# Designing a minibinder against an HK97 gp10 family phage protein

The target is an HK97 gp10 family phage protein from an uncultured Caudovirales phage; the sequence may be one domain of it. The binder is a 78-residue minibinder. All structures and outcomes here are computed, not measured: they are plausible predictions from a structural model, and none has been verified.

Target sequence: MSMEFKIGFTAKTSLDQLKQVMAQVQKLPQEAYNHFKSITPIDTGNARSRTSLKSNKTIEADYPYAKRLDEGWSRQAPRGMIKPTEEFINKRIKQITGR

Starting binder sequence: EVNEALEALILIILLLFQPQESKSSKGMRLDLNKERNKKVAEERFDRVIKELKESDDVSDEDVEEIREMFEEFLRSLD

Predicted starting complex, target first:
Amino acid sequence: MSMEFKIGFTAKTSLDQLKQVMAQVQKLPQEAYNHFKSITPIDTGNARSRTSLKSNKTIEADYPYAKRLDEGWSRQAPRGMIKPTEEFINKRIKQITGR
Amino acid sequence: EVNEALEALILIILLLFQPQESKSSKGMRLDLNKERNKKVAEERFDRVIKELKESDDVSDEDVEEIREMFEEFLRSLD
Repeated sequence: MSMEFKIGFTAKTSLDQLKQVMAQVQKLPQEAYNHFKSITPIDTGNARSRTSLKSNKTIEADYPYAKRLDEGWSRQAPRGMIKPTEEFINKRIKQITGR
Repeated sequence: EVNEALEALILIILLLFQPQESKSSKGMRLDLNKERNKKVAEERFDRVIKELKESDDVSDEDVEEIREMFEEFLRSLD
């Protein structure tokens, strides 16, 4: 198979896809954090305001009842926050990579 | 081929981006990347870059742009 037939279209298309994938994955930590906050129950001692994203790699829920909320003690989040956020992340990666 | 390089880079991203709950003294933590895989991912990425440079399918300027983007991506995970 001749490599030169891939000059502008094939090679450029794959490069553009790679650039798009990497740009979208760079935004994923913020998207995951926003999702985590959006599903954190309201009226629970400012749980959302005590949730933070550290160094684009760790979501911290800094309040002592976080594990109880994660276990579904609030009907607003019957599956907690961690599991649905992991599912959100995995779904986004599949969407971004086309897998 | 370039499509195979793209597939390899996607697998490298999947290797790095594996969310896991971790222990926190104040509440709860969710780690978004797998730090132990970072060195392996860097090694695999270097091989992809070498293959692209040896291929005539991608210019040296484009290969360098890919390298810069990946290095920036890795820094964003620190």

## The site and the starting template

The target offers two helical surfaces, around S14 to P29 and I82 to T97, and an edge strand, K57 to A61. Binder helix 1 lies on both helical surfaces through L6, L9, I10, I13 and L14. The binder strand, M28 to D31, pairs with the target strand, while I66, M69, F70 and F73 on helix 3 cover target residues L15 to Q26. Charged pairs frame this greasy core: binder E7 with target R99, E21 with K67, E35 with K57, and E65 with K19.

Each candidate below is compared with the template, the best design so far, and replaces it only if it is predicted to be better.

## G27->Y / L32->D / F73->V

This candidate combines a loop swap, a swap at the end of the binder strand and one on helix 3. Together they are predicted to impair binding severely, and the template stands. L32 had packed on target P29, K57 and I59, and F73 on V25 and Q26. The model no longer places the binder reliably, so new contacts cannot be read. A charged aspartate probably suits L32's largely nonpolar surroundings poorly, but the three effects cannot be separated.

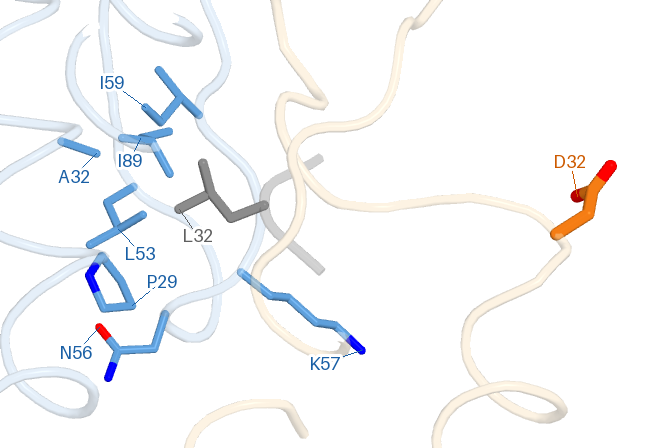
Close-up of L32->D laid onto the earlier design's pose, with the old side chain gray, the new one orange and target residues including P29, K57, I59 and I89 blue. The close-ups each come from a single predicted structure, whose polar contacts are dashed; only those that persist from model to model count as bonds in the text.

## I13->A / M28->I / M69->A

Two helix positions shrink to alanine and one strand position becomes isoleucine. The modelled interaction gets weaker, and the template is kept. A13 loses the packing on target V25, and A69 all but loses K19 and M22. I28 keeps its strand pairing with A61 and most of its packing, but not F36. Binder E21 also loses its salt bridge with K67. The smaller alanines plausibly leave less nonpolar contact, though the trio does not isolate any swap.

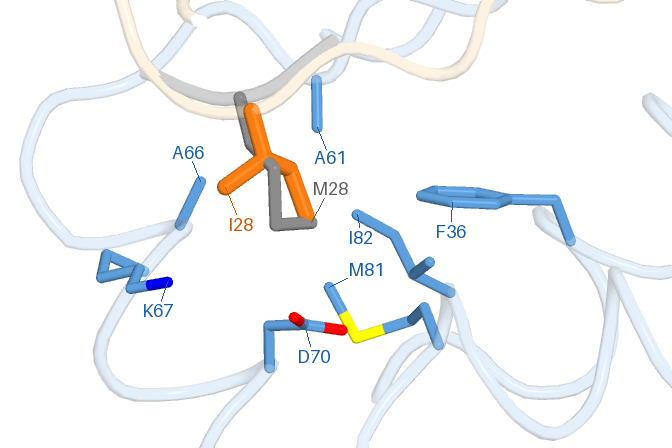
Close-up of M28->I with target residues including F36, A61, A66, K67, D70 and I82.

## N3->E

This single swap near the start of helix 1 is predicted to leave binding about unchanged, so it is not carried forward. N3 hydrogen-bonds to target S14; E3 makes only slight contact with it. That one polar contact therefore seems to matter little to the prediction.

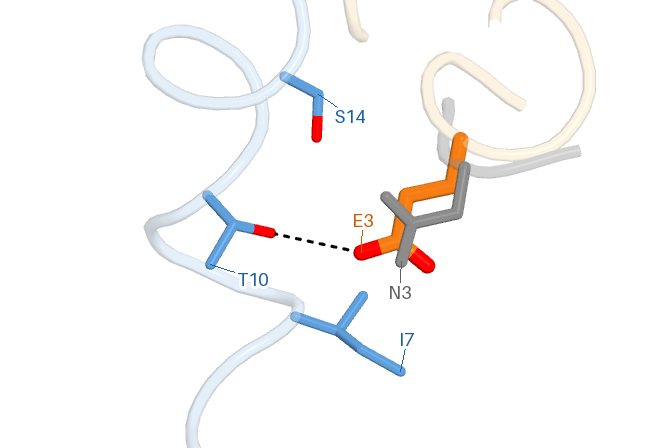
Close-up of N3->E with target residues I7, T10 and S14.

## D57->E

Lengthening this acidic loop side chain is computed to be neutral, and the template remains. Neither D57 nor E57 holds a steady contact with the target, and the charge is the same. Elsewhere, binder M28 loses its packing on target F36, with no clear consequence.

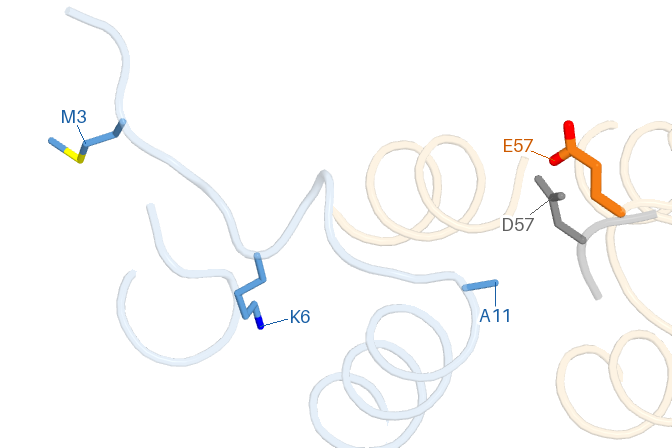
Close-up of D57->E with target residues M3, K6 and A11.

## E1->W / I13->M / K26->L

One swap at the binder's first residue, one on helix 1 and one in the loop before the strand make up this candidate. It is computed to be unfavorable, and the template does not change. W1 finds no steady partner, as E1 had none. M13 touches V21 and V25 only lightly, where I13 packed firmly on V25. L26 loses the backbone hydrogen bond that K26 made with target Y63. Weaker contact at both positions may contribute, but their shares are unknown.

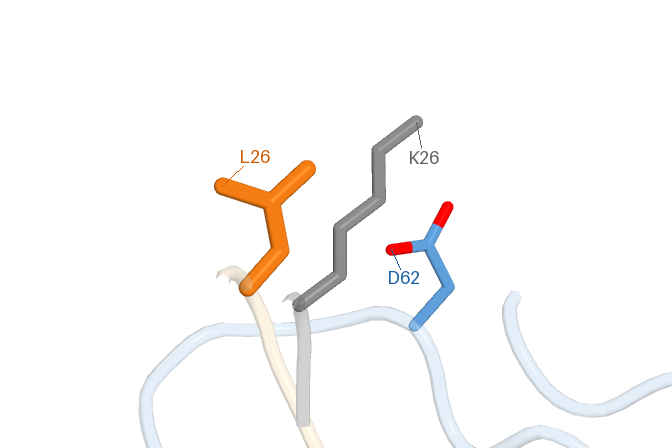
Close-up of K26->L with target residue D62.

## L30->F / E35->D / M69->V

These swaps alter the strand, helix 2 and helix 3. Together they are predicted to diminish binding, so none is retained. F30 keeps the backbone pairing with target I59 and adds packing on I82 and E86, while D35 keeps the salt bridge with K57. V69, being smaller, gives up K19 and holds only M22. Binder L32 also loses I59. The contacts do not settle which change costs most.

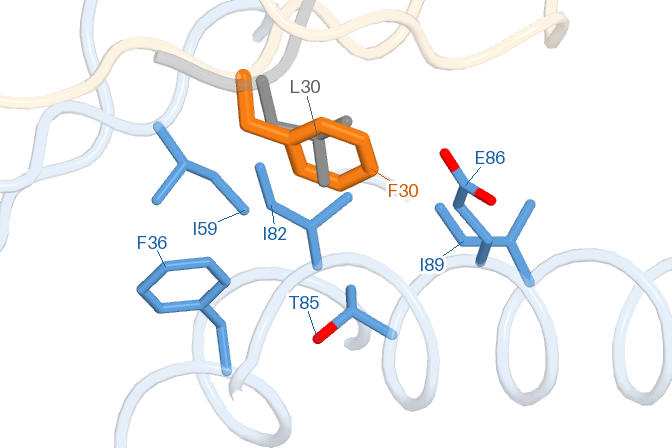
Close-up of L30->F with target residues including I59, I82, T85 and E86.

## S76->M

With this lone swap near the end of helix 3, predicted binding stays about level, and S76 remains in the template. S76 only brushes target Q26, S55 and N56. M76 packs on Q26, and its backbone hydrogen-bonds to N56. Helix 1 also gains a few contacts, yet the added contact brings no clear predicted benefit.

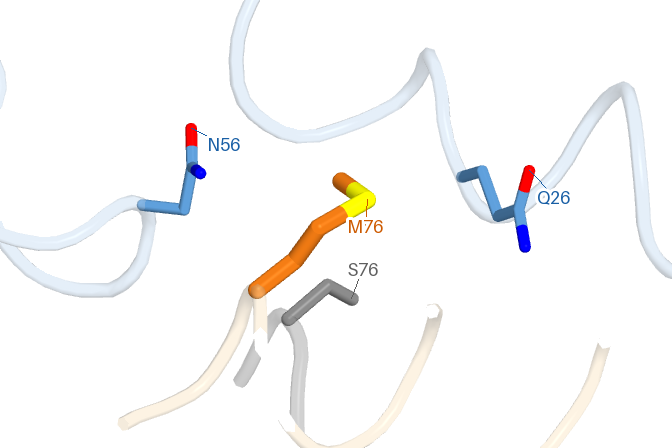
Close-up of S76->M with target residues Q26 and N56.

## R29->L / L32->V / E35->H

This trio is predicted to impair binding by a wide margin, leaving the template in place. L29 still packs on target T58 and E60, and V32 keeps L32's contacts while adding I89. H35, however, loses the salt bridge that E35 made with K57, and K26 loses its backbone bond with Y63. The missing charge pairing is a plausible part of the cost, but the contacts do not explain its size.

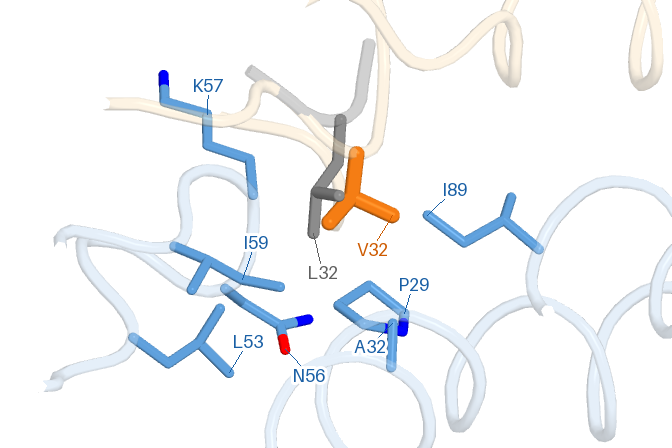
Close-up of L32->V with target residues including P29, K57, I59 and I89.

## N3->T / I13->F / E21->W

Here two helix 1 swaps join one in the loop that follows. The candidate is computed to be unfavorable, and the template carries on. T3 loses the hydrogen bond to target S14, while F13 keeps V25 and gains M22. W21 still packs on I82 but, lacking a charge, cannot keep E21's salt bridge with K67. Binder K23 partly fills in, packing on K67 and pairing with D70. Losing the acid may matter, though the swaps are not tested apart.

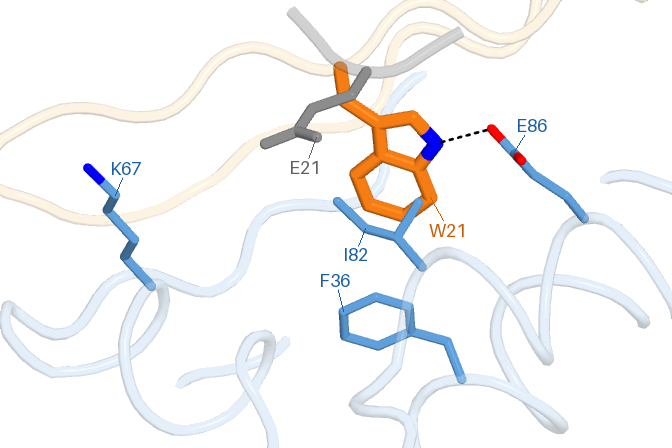
Close-up of E21->W with target residues F36, K67, I82 and E86.

## F73->M

Replacing this helix 3 phenylalanine alone is predicted to make little difference, and F73 stays. M73 keeps target V25 and Q26 and adds M22, while K26 loses its backbone bond with Y63. Both side chains are large and nonpolar, which probably explains why either serves.

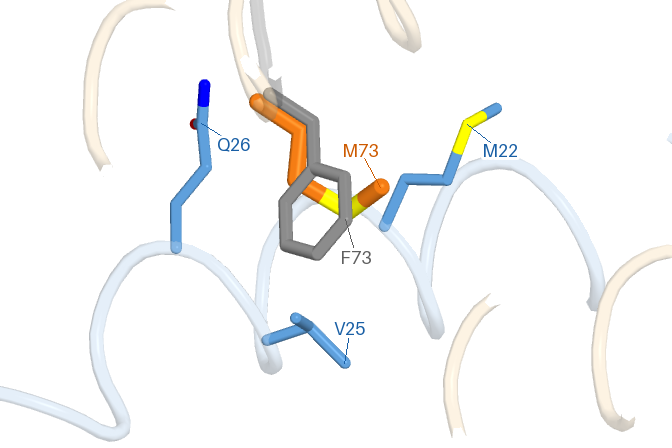
Close-up of F73->M with target residues M22, V25 and Q26.

## P19->S

This loop swap is computed to be neutral, so proline is retained. P19 packs on target E86 and I89; S19 instead hydrogen-bonds to E86. A polar contact seems to stand in for the lost packing. Some new helix 3 contacts, from M69 to A23 and Q26, also appear.

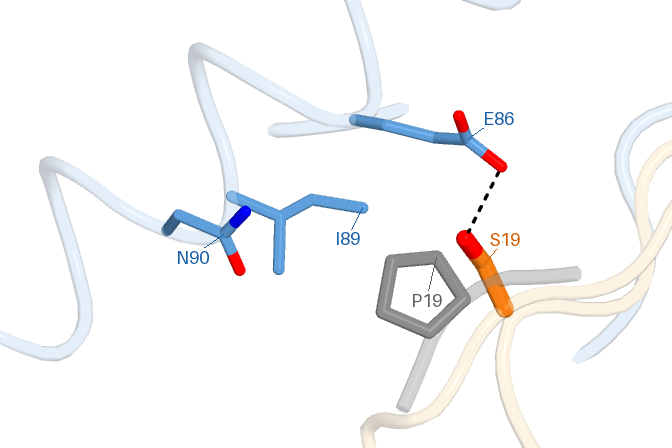
Close-up of P19->S with target residues E86, I89 and N90.

## D31->N / L32->Y / E72->N

Two neighbors at the end of the strand change along with one helix 3 residue. The modelled interaction gets much weaker, and the template is unchanged. Yet N31 keeps the hydrogen bond to target T58, and Y32 keeps all of L32's contacts while adding A32 and I89. N72 loses only E72's faint touch on Q26. The contacts do not explain this large drop.

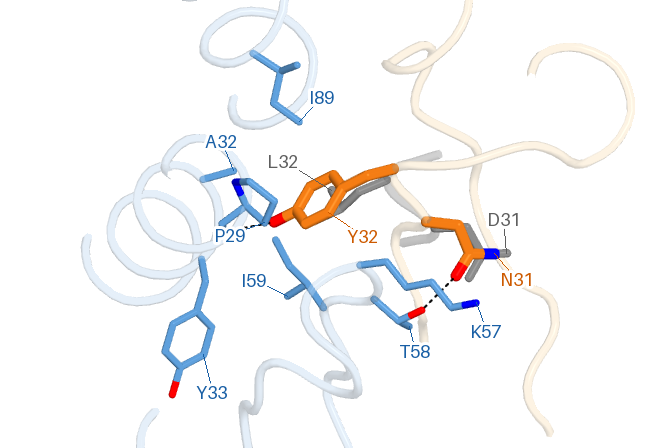
Close-up of L32->Y and D31->N with target residues including P29, K57, T58, I59 and I89.

## F17->M

This single swap, in the loop after helix 1, is predicted to improve binding, and M17 enters the template. F17 packs on target L28 and P29, whereas M17 makes only light contact with V25, L28 and I93. Binder L30 gains packing on I82. Methionine's flexibility may suit this nonpolar spot, but the listed contacts alone would not foretell the gain.

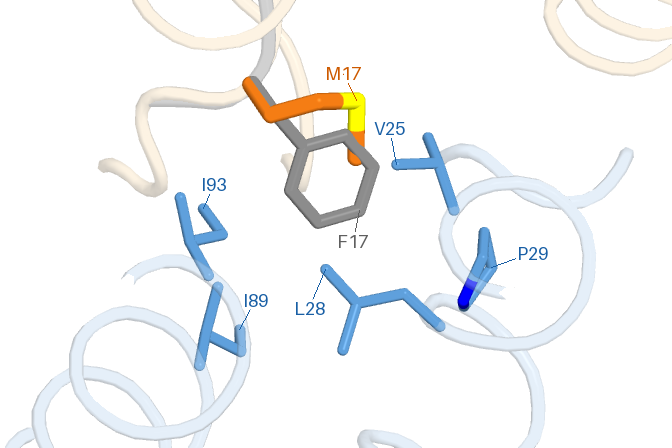
Close-up of F17->M with target residues V25, L28, P29, I89 and I93.

## Q20->L

Tried on the M17 template, this loop swap is predicted to diminish binding greatly, so Q20 stays. Q20 itself only grazes target E86, and L20 has no steady partner. The wider changes are mixed: M17 packs on L28, but E7 loses its salt bridge with R99 and L30 loses E86. Trading a polar side chain for a greasy one beside an acid may be unhelpful, though this hardly accounts for so large an effect.

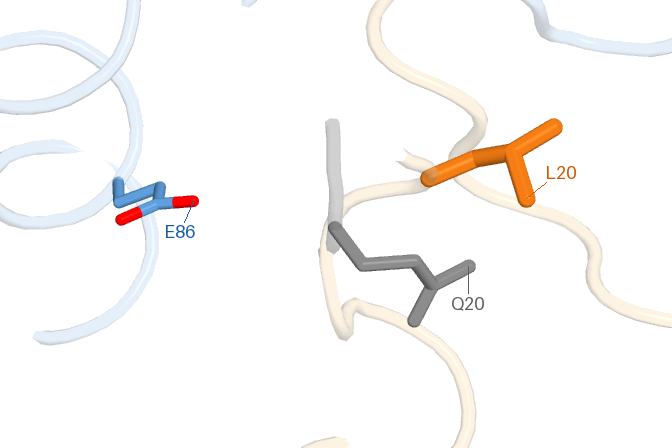
Close-up of Q20->L with target residue E86.

## R29->H

At this strand position, histidine is predicted to bind about as well as arginine, and R29 is kept. R29 packs on target T58 and E60 and forms a salt bridge with E60. H29 keeps the packing, loses the salt bridge and gains a hydrogen bond to D62. One polar contact appears to offset the other.

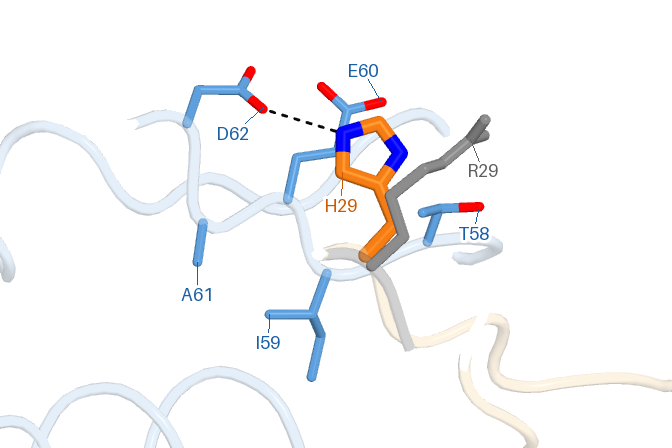
Close-up of R29->H with target residues T58, I59, E60, A61 and D62.

## L6->F / M28->I / L77->F

This candidate changes helix 1, the strand and the end of helix 3. The trio is predicted to boost binding, and all three swaps join M17 in the template. F6 keeps target Q17 and L18 and adds S14. I28 keeps its pairing with A61 and adds F36. F77 packs on K57, replacing a hydrogen bond from L77's backbone. The larger aromatic rings may add nonpolar cover, but the gain belongs to the trio.

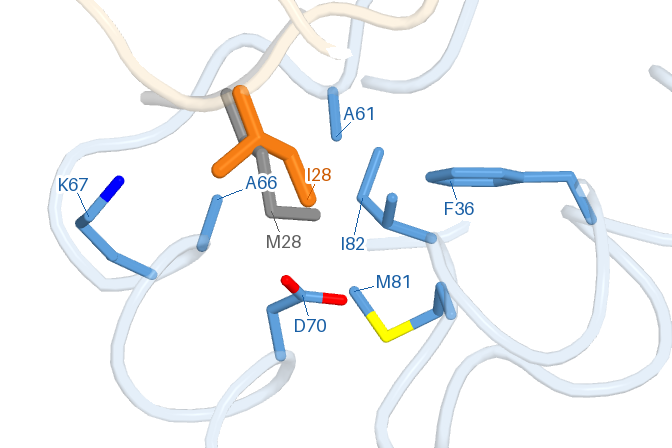
Close-up of M28->I with target residues including F36, A61, A66, K67, D70 and I82.

## The final design

The best design carries L6->F, F17->M, M28->I and L77->F, and is predicted to bind far better than the start.

Final binder sequence: EVNEAFEALILIILLLMQPQESKSSKGIRLDLNKERNKKVAEERFDRVIKELKESDDVSDEDVEEIREMFEEFLRSFD

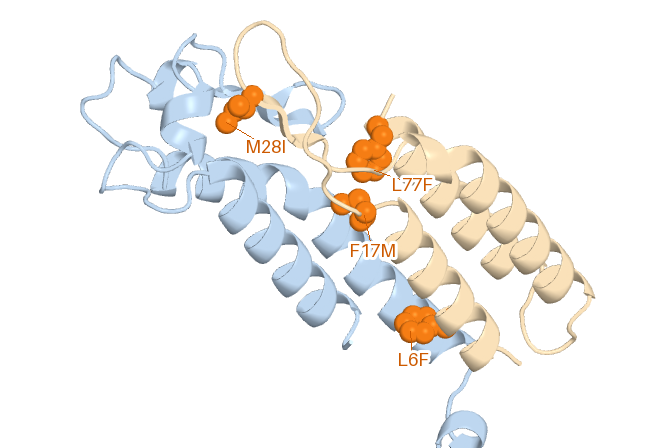
The whole final complex, with the target pale blue, the binder pale orange and the side chains that differ from the start shown as orange spheres.

## What this target wants from a binder

The predictions favor a nonpolar helix 1 against the target's two helical surfaces, with methionine rather than phenylalanine at position 17. Phenylalanine at 6 and 77 belongs to a successful trio, so its separate value is unproven. Isoleucine at 28 appears in one weaker trio and one stronger one; it is compatible with a good design, not a guaranteed gain.

Leucine at 32 is the safest choice: aspartate, valine and tyrosine all appear in much weaker candidates, though always with other swaps. Large nonpolar side chains also look sensible at 13 and 69, again on evidence from combinations. Position 73 accepts phenylalanine or methionine.

Acids are worth keeping opposite the target's basic residues: E7 by R99, E21 by K67, and E65 by K19. E35 can pair with K57, although the final model does not show that contact as steady. Q20 should stay polar, since leucine alone is predicted to be very costly. Positions 3, 19, 29, 57 and 76 each tolerate a single swap tested here, so they offer room for change but little expected gain.